# Minibinder replacements against a Neobacillus cupin

The binder covered a largely hydrophobic stretch of β-strands on a cupin domain-containing protein from Neobacillus, along with a neighbouring loop containing prolines and histidines. All structures and effects on binding described here came from computational prediction, with none measured in a laboratory.

Target sequence: MTAVPLLFLPGQKLPAHKHPGAEVYLFVVSGNGTMIIDGKETEVTETDVIHTSDEEELSFANTSSDRVSLYVVLNKLSNKKI

Starting binder, a helical miniprotein of 64 residues: SPPEFKTYEEIKKYADAVIKYMKKKGASAEQIKFARSLLKEAKKDGNYQNVAQMLALMLLLVDA

The two are predicted to dock like this:
Amino acid sequence: MTAVPLLFLPGQKLPAHKHPGAEVYLFVVSGNGTMIIDGKETEVTETDVIHTSDEEELSFANTSSDRVSLYVVLNKLSNKKI
Amino acid sequence: SPPEFKTYEEIKKYADAVIKYMKKKGASAEQIKFARSLLKEAKKDGNYQNVAQMLALMLLLVDA
């Protein structure tokens, strides 16, 4: 497993993408914003944990007026190609 | 923390190198498009650190 921190000022976003061969866990460390998974919008806030499979498309936007901190964990799936 | 990138030119140089490596490792067209979209977003909003973090994850993904 590998993890990185991301910080989003108001209006900043993570563009839509898939991550073939890996699943992703996103921890909302602080703040709130909009997570979009396969076109479905979900409002997320501090302490939320979001999981996406390697087949789901993920994007995020800081739709708030404050900073958002995420911790993104990538878990490679055995036997799957990138 | 990863290297600090203070200008768009610096993060673009890093991103171009990562993309070249990803192509050599067989990354999909979608993975390359995402890497470029990260760079495009950073050009608009100046968040070079998030791009650096995401590119580091993509490198680990293609190294399997």

Each mutant was made from, and compared with, the baseline, meaning the best design up to that point. All replacements were in the binder.

## p.Leu38Tyr, p.Glu41Arg and p.Leu60Thr

In helix 2, Leu38 had rested on target Pro15 and Glu41 on target Lys13, while Leu60 in helix 3 had touched target Thr2. Replacing all three was predicted to weaken binding greatly. No reliable bound arrangement emerged. Tyrosine may have crowded the proline, or arginine repelled the lysine, but their effects could not be separated.

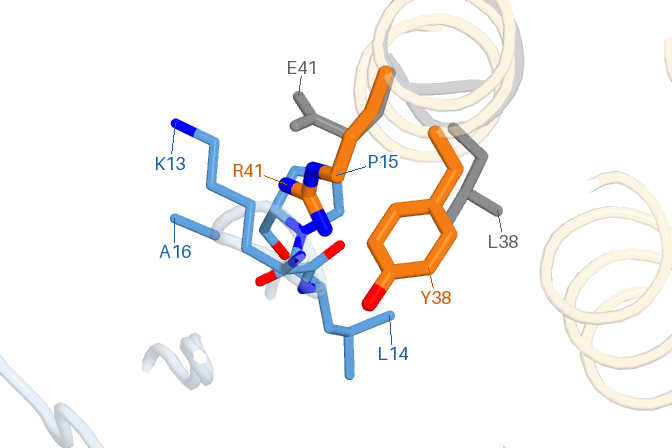
p.Leu38Tyr and p.Glu41Arg laid onto the baseline pose, with old side chains gray, new ones orange and target Lys13 to Ala16 blue. Throughout, dashed lines are the polar contacts of just the one model drawn; the text counts only contacts that most of the models share.

## p.Leu57Val

Leu57 in helix 3 had lain against target Thr2, Val4 and Leu74. With valine there, the modelled interaction got weaker. Val57 kept target Val4 and Leu74 but lost Thr2, suggesting that this patch suited leucine's longer reach.

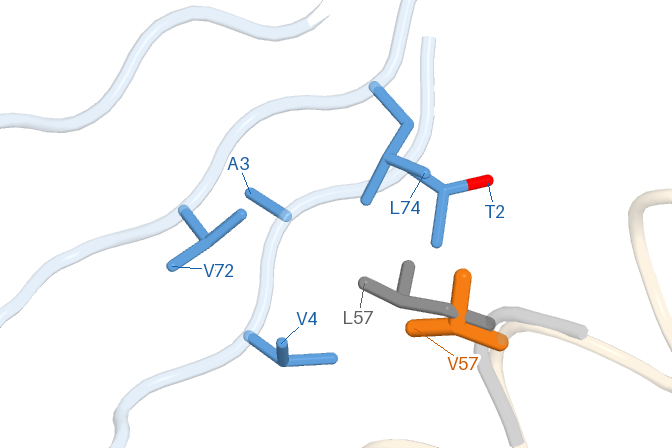
p.Leu57Val beside target Thr2, Val4 and Leu74.

## p.Glu30Asp, p.Glu41Ala and p.Asn50His

Glu30 in helix 2 had grazed target Lys18, and Glu41 had met target Lys13. Asn50 in helix 3 had touched target Leu6 and hydrogen-bonded to the target Leu7 backbone. Predicted binding became much weaker, and the mutant could not be placed with confidence. Losing the backbone bond was one plausible cause.

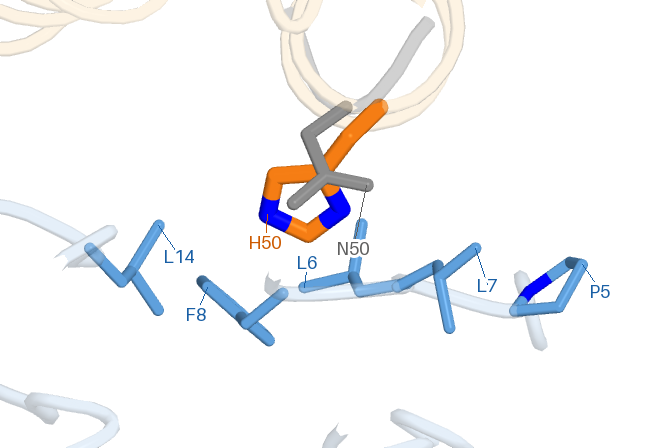
p.Asn50His laid onto the baseline pose near target Leu6 and Leu7.

## p.Glu41Asp, p.Leu57Lys and p.Val62Ile

Glu41 had contacted target Lys13, and Leu57 target Thr2, Val4 and Leu74; Val62 in helix 3 had no lasting target contact. The modelled interaction weakened sharply. There was no dependable pose to inspect, although a charged lysine probably suited the hydrophobic patch poorly.

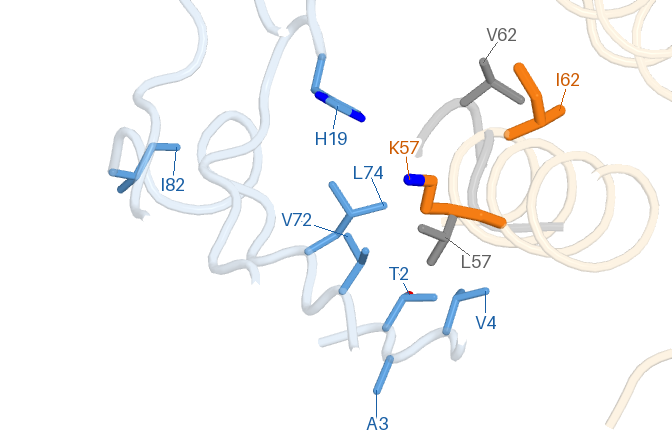
p.Leu57Lys and p.Val62Ile with target Val4, His19, Val72 and Leu74.

## p.Glu30Gln, p.Glu41Asp and p.Met54Val

Glu30 had brushed target Lys18, Glu41 had met target Lys13, and Met54 in helix 3 had spanned target Leu6 and Leu14. These replacements were predicted to weaken binding severely. The binder's placement became uncertain; shortening residues 41 and 54 may have removed useful packing.

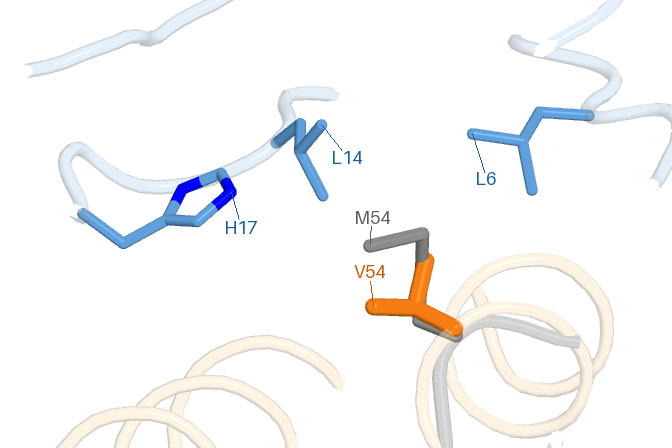
p.Met54Val near target Leu6, Leu14 and His17.

## p.Asp45Glu, p.Leu57His and p.Ala64Val

Asp45 in helix 2 had met target Gln12 through packing and a backbone hydrogen bond. Leu57 had covered target Thr2, Val4 and Leu74, and the terminal Ala64 had touched target Lys76. The modelled interaction got far weaker, with no convincing complex. A polar histidine ring on the hydrophobic patch was a possible contributor.

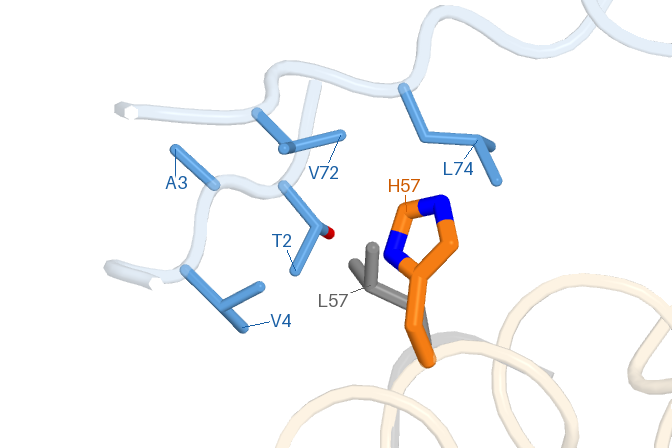
p.Leu57His laid onto the baseline pose by target Val4, Val72 and Leu74.

## p.Leu61Ala

Leu61 in helix 3 had leaned on target Leu74 and Lys76, with a backbone hydrogen bond to the latter. Alanine left predicted binding essentially unchanged. It kept that bond and the target Leu74 contact, so packing against the lysine appeared dispensable. The baseline retained leucine.

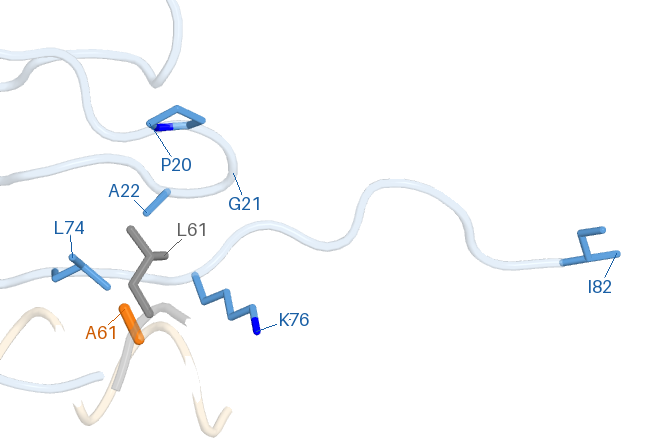
p.Leu61Ala beside target Leu74 and Lys76.

## p.Gln31Glu, p.Met58Glu and p.Leu61Asn

Gln31 in helix 2 had skimmed target Pro20, Met58 in helix 3 had no consistent target contact, and Leu61 had engaged target Leu74 and Lys76. Together the replacements were predicted to strengthen binding, and all three entered the baseline.

Glu58 now lay against target His19 and hydrogen-bonded to it, while Glu31 still only skimmed the proline. Asn61 kept target Leu74 and the backbone bond to target Lys76. Elsewhere, Glu30 gained target Pro20 and Leu57 gained target Val72, but Met54 lost target Leu14. Pairing a carboxylate with histidine could explain the improvement, though no mutant isolated it.

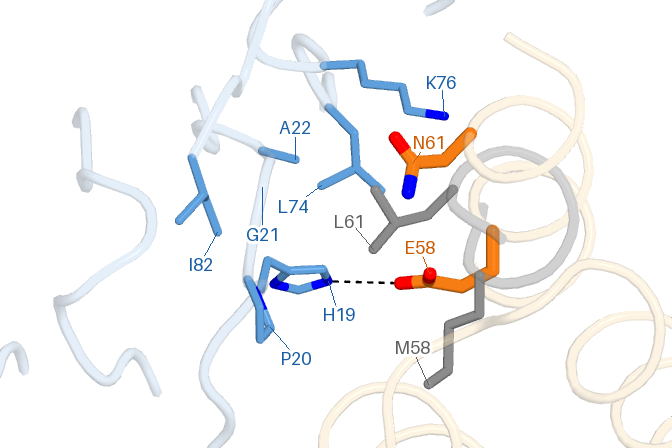
p.Leu61Asn and p.Met58Glu with target His19, Leu74 and Lys76.

## p.Phe34Thr, p.Leu57Gly and p.Glu58Ile

Phe34 in helix 2 had covered target Leu14, Pro15 and His17. Leu57 had reached target Thr2, Val4, Val72 and Leu74, and Glu58 had bonded to target His19. Computed binding weakened drastically, leaving no trustworthy pose. Removing two large hydrophobic side chains and a hydrogen-bond acceptor probably stripped away too much interface.

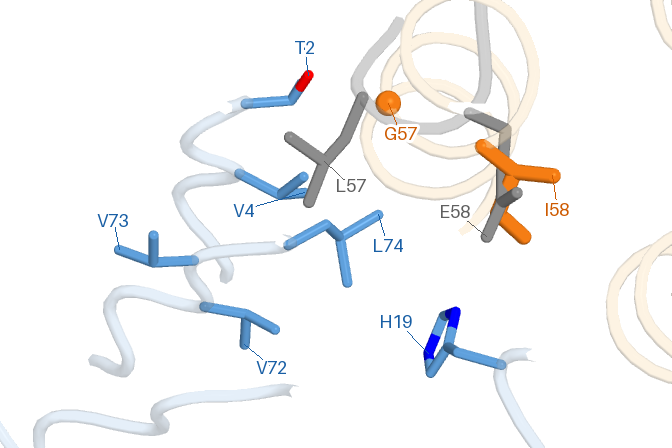
p.Leu57Gly and p.Glu58Ile with target Val4, His19, Val72 and Leu74.

## p.Ala35Val

Ala35 in helix 2 had made no persistent contact with the target. The modelled interaction got stronger with valine, which was carried forward. Val35 made no steady contact either, although Ala64 gained packing on target Lys76. The contacts did not clearly explain the gain; valine may have adjusted the binder's internal packing.

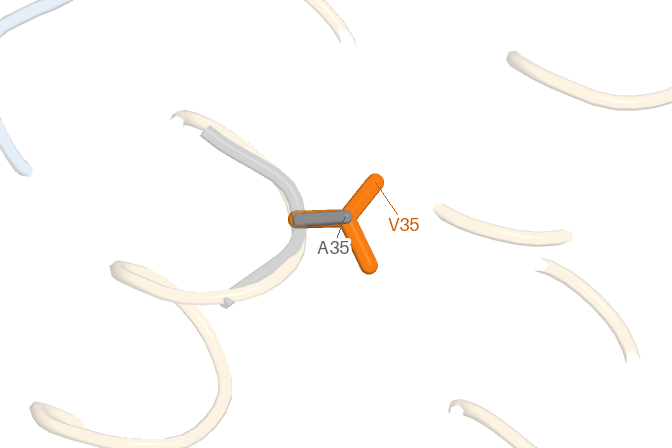
p.Ala35Val, with no target residue near enough to be drawn.

## p.Ser28Asp, p.Glu30Lys and p.Asn50Gln

Ser28, in a loop, had only just reached target Pro20, and Glu30 had rested on target Lys18 and Pro20. Asn50 had touched target Leu6 and bonded to the target Leu7 backbone. This set was predicted to weaken binding greatly, and no pose was well supported. Glutamine may have been too long for the backbone bond, though the charge changes could also have mattered.

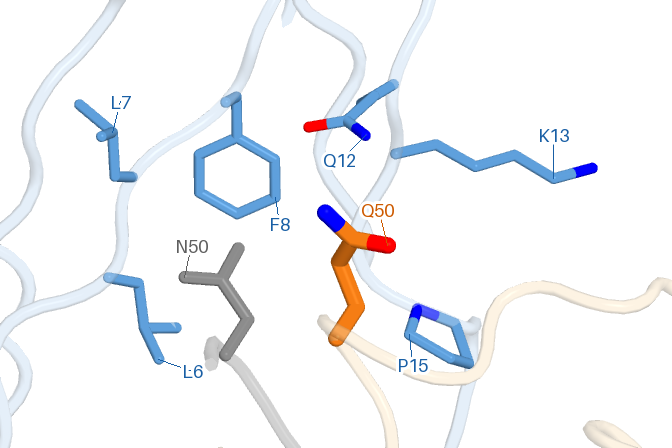
p.Asn50Gln near target Leu6, Leu7 and Gln12.

## p.Phe34Tyr

In this baseline, Phe34 had sat against target Leu14 and His17. Adding a hydroxyl made the modelled interaction much weaker. Tyr34 touched target His17 and His19 but left Leu14. Glu41 gained target Pro15, while Ala64 lost its packing and backbone bond with target Lys76. The polar tip probably could not be accommodated where the phenyl ring had sat.

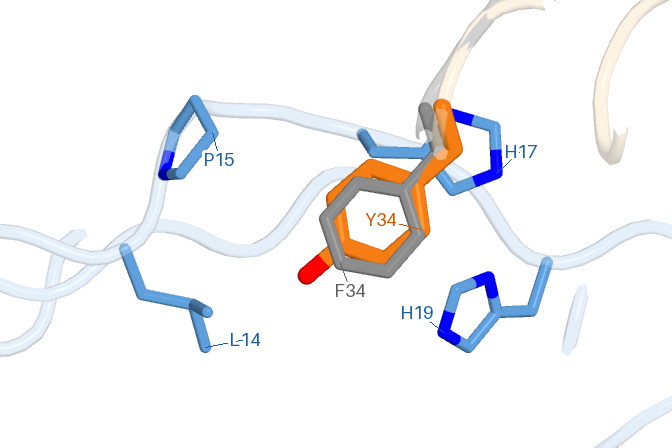
p.Phe34Tyr among target Leu14, Pro15, His17 and His19.

## p.Ala17Glu, p.Gln53His and p.Met54Ile

Ala17 in helix 1 had no regular target contact. In helix 3, Gln53 had lain along target Val4, Pro5 and Leu6, and Met54 against target Leu6. Predicted binding strengthened, and this mutant became the baseline.

His53 kept target Val4 and Pro5, lost Leu6 and added a hydrogen bond to the Pro5 backbone. Ile54 still touched target Leu6, and Glu17 gained no contact. The new bond to the strand may have helped, but credit could not be assigned to one replacement.

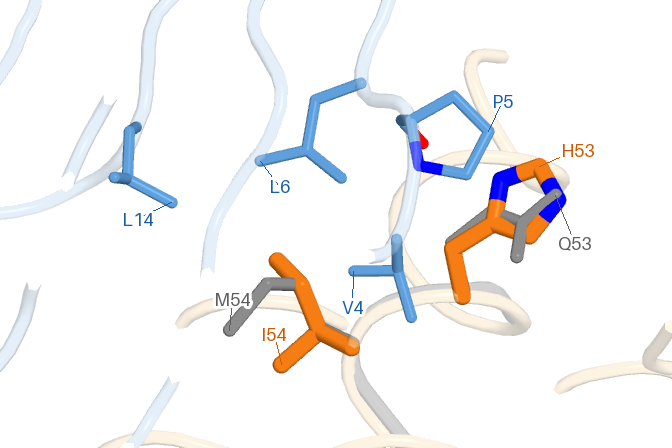
p.Gln53His and p.Met54Ile beside target Val4, Pro5 and Leu6.

## p.Glu31Lys

Glu31 had by now settled against target His19. Reversing its charge was predicted to weaken binding. Lys31 held no steady target contact, and Glu58 also lost its packing on that histidine, which suggested that target His19 favored acidic neighbours.

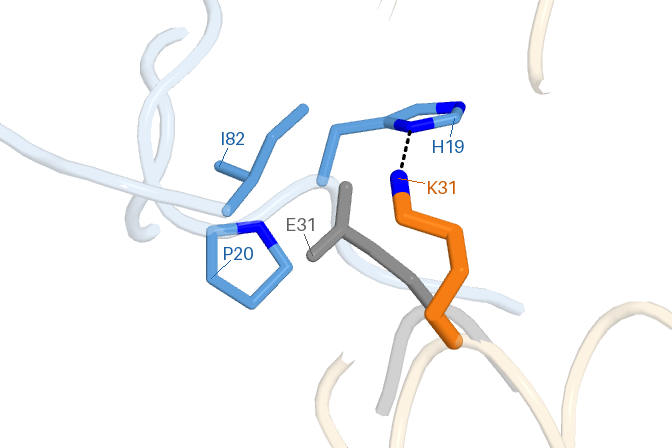
p.Glu31Lys near target His19 and Pro20.

## p.His53Asn

His53 had covered target Val4 and Pro5 and bonded to the proline's backbone. With asparagine, the modelled interaction got far weaker. The binder shifted, bringing Asn53 to target Phe8 and a hydrogen bond with the target Lys13 backbone. Asn50 also bonded to that backbone and touched target Pro15, and Gln49 reached target Gln12. Meanwhile Glu30, Glu31 and Phe34 lost target Pro20, His19 and Leu14, respectively. The histidine ring had probably helped hold the binder in register.

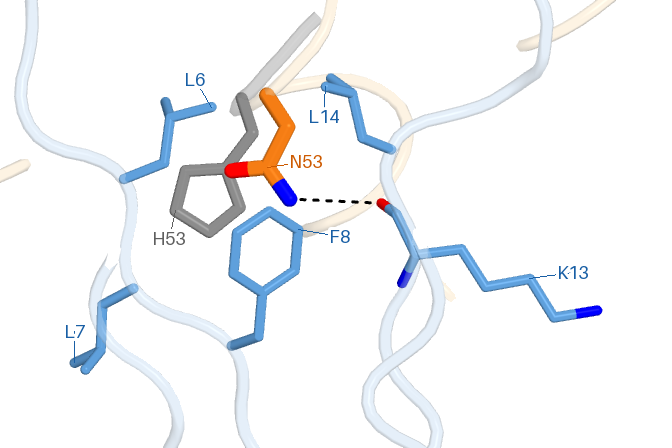
p.His53Asn near target Phe8 and Lys13, with the old binder laid onto the new pose.

## p.Asn47Glu, p.Ile54Thr and p.Leu57Pro

Asn47, in the loop before helix 3, had hydrogen-bonded to target Gln12 and the target Leu7 backbone. Ile54 had touched target Leu6, and Leu57 target Val4, Val72 and Leu74. A large weakening of binding was predicted, without a credible pose. Proline likely distorted helix 3, and glutamate lacked asparagine's hydrogen-bond donor; either could have contributed.

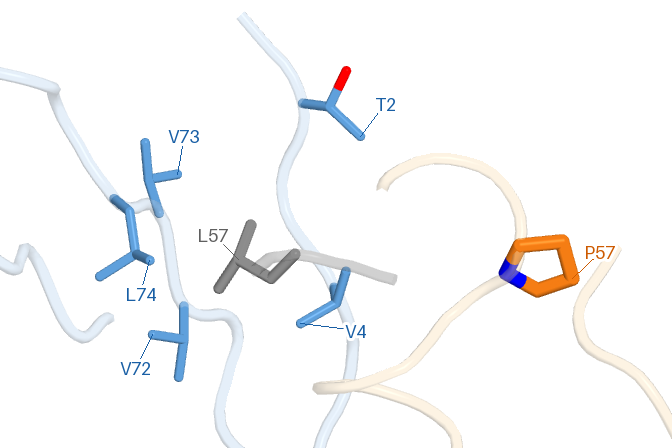
p.Leu57Pro laid onto the baseline pose by target Val4, Val72 and Leu74.

## The resulting design

The best design combined p.Ala17Glu, p.Gln31Glu, p.Ala35Val, p.Gln53His, p.Met54Ile, p.Met58Glu and p.Leu61Asn. Its modelled interaction was far stronger than that of the starting binder, and its interface was predicted with confidence.

Final sequence: SPPEFKTYEEIKKYADEVIKYMKKKGASAEEIKFVRSLLKEAKKDGNYQNVAHILALELLNVDA

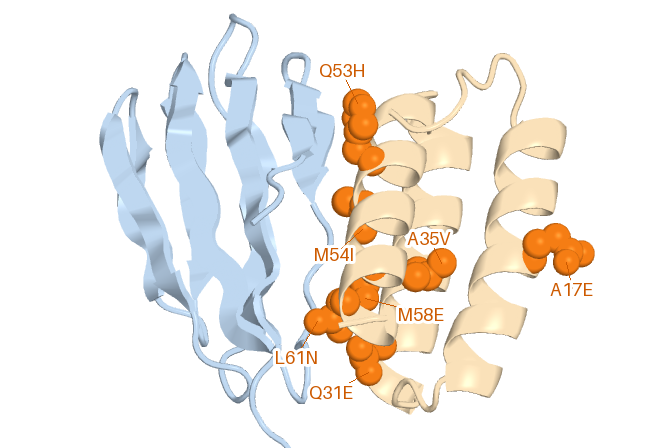
The whole final complex, with the target pale blue, the binder pale orange and side chains that differ from the start as orange spheres.

## What the predictions favored

Along the target's strands, the predictions favored hydrophobic packing beside polar groups that bonded to exposed backbone. Leu57 covered target Val4, Val72 and Leu74, and Ile54 covered target Leu6. Asn47 and Asn50 bonded to the backbone of target Leu7, and His53 to that of target Pro5.

Around the target's loop, they favored an unsubstituted aromatic ring, Phe34, against target Leu14 and His17, with acidic Glu31 and Glu58 beside target His19. Leu38 remained on target Pro15 and Glu41 on target Lys13, though neither was tested alone. Binder position 61 tolerated a small side chain, and valine was preferred to alanine at 35.

The clearest things to avoid in the binder were tyrosine at 34 and asparagine at 53, followed by valine at 57 and lysine at 31. Polar or helix-breaking residues at 57 and replacements of Asn47 or Asn50 also looked unfavorable, although that evidence came only from mutants with several changes.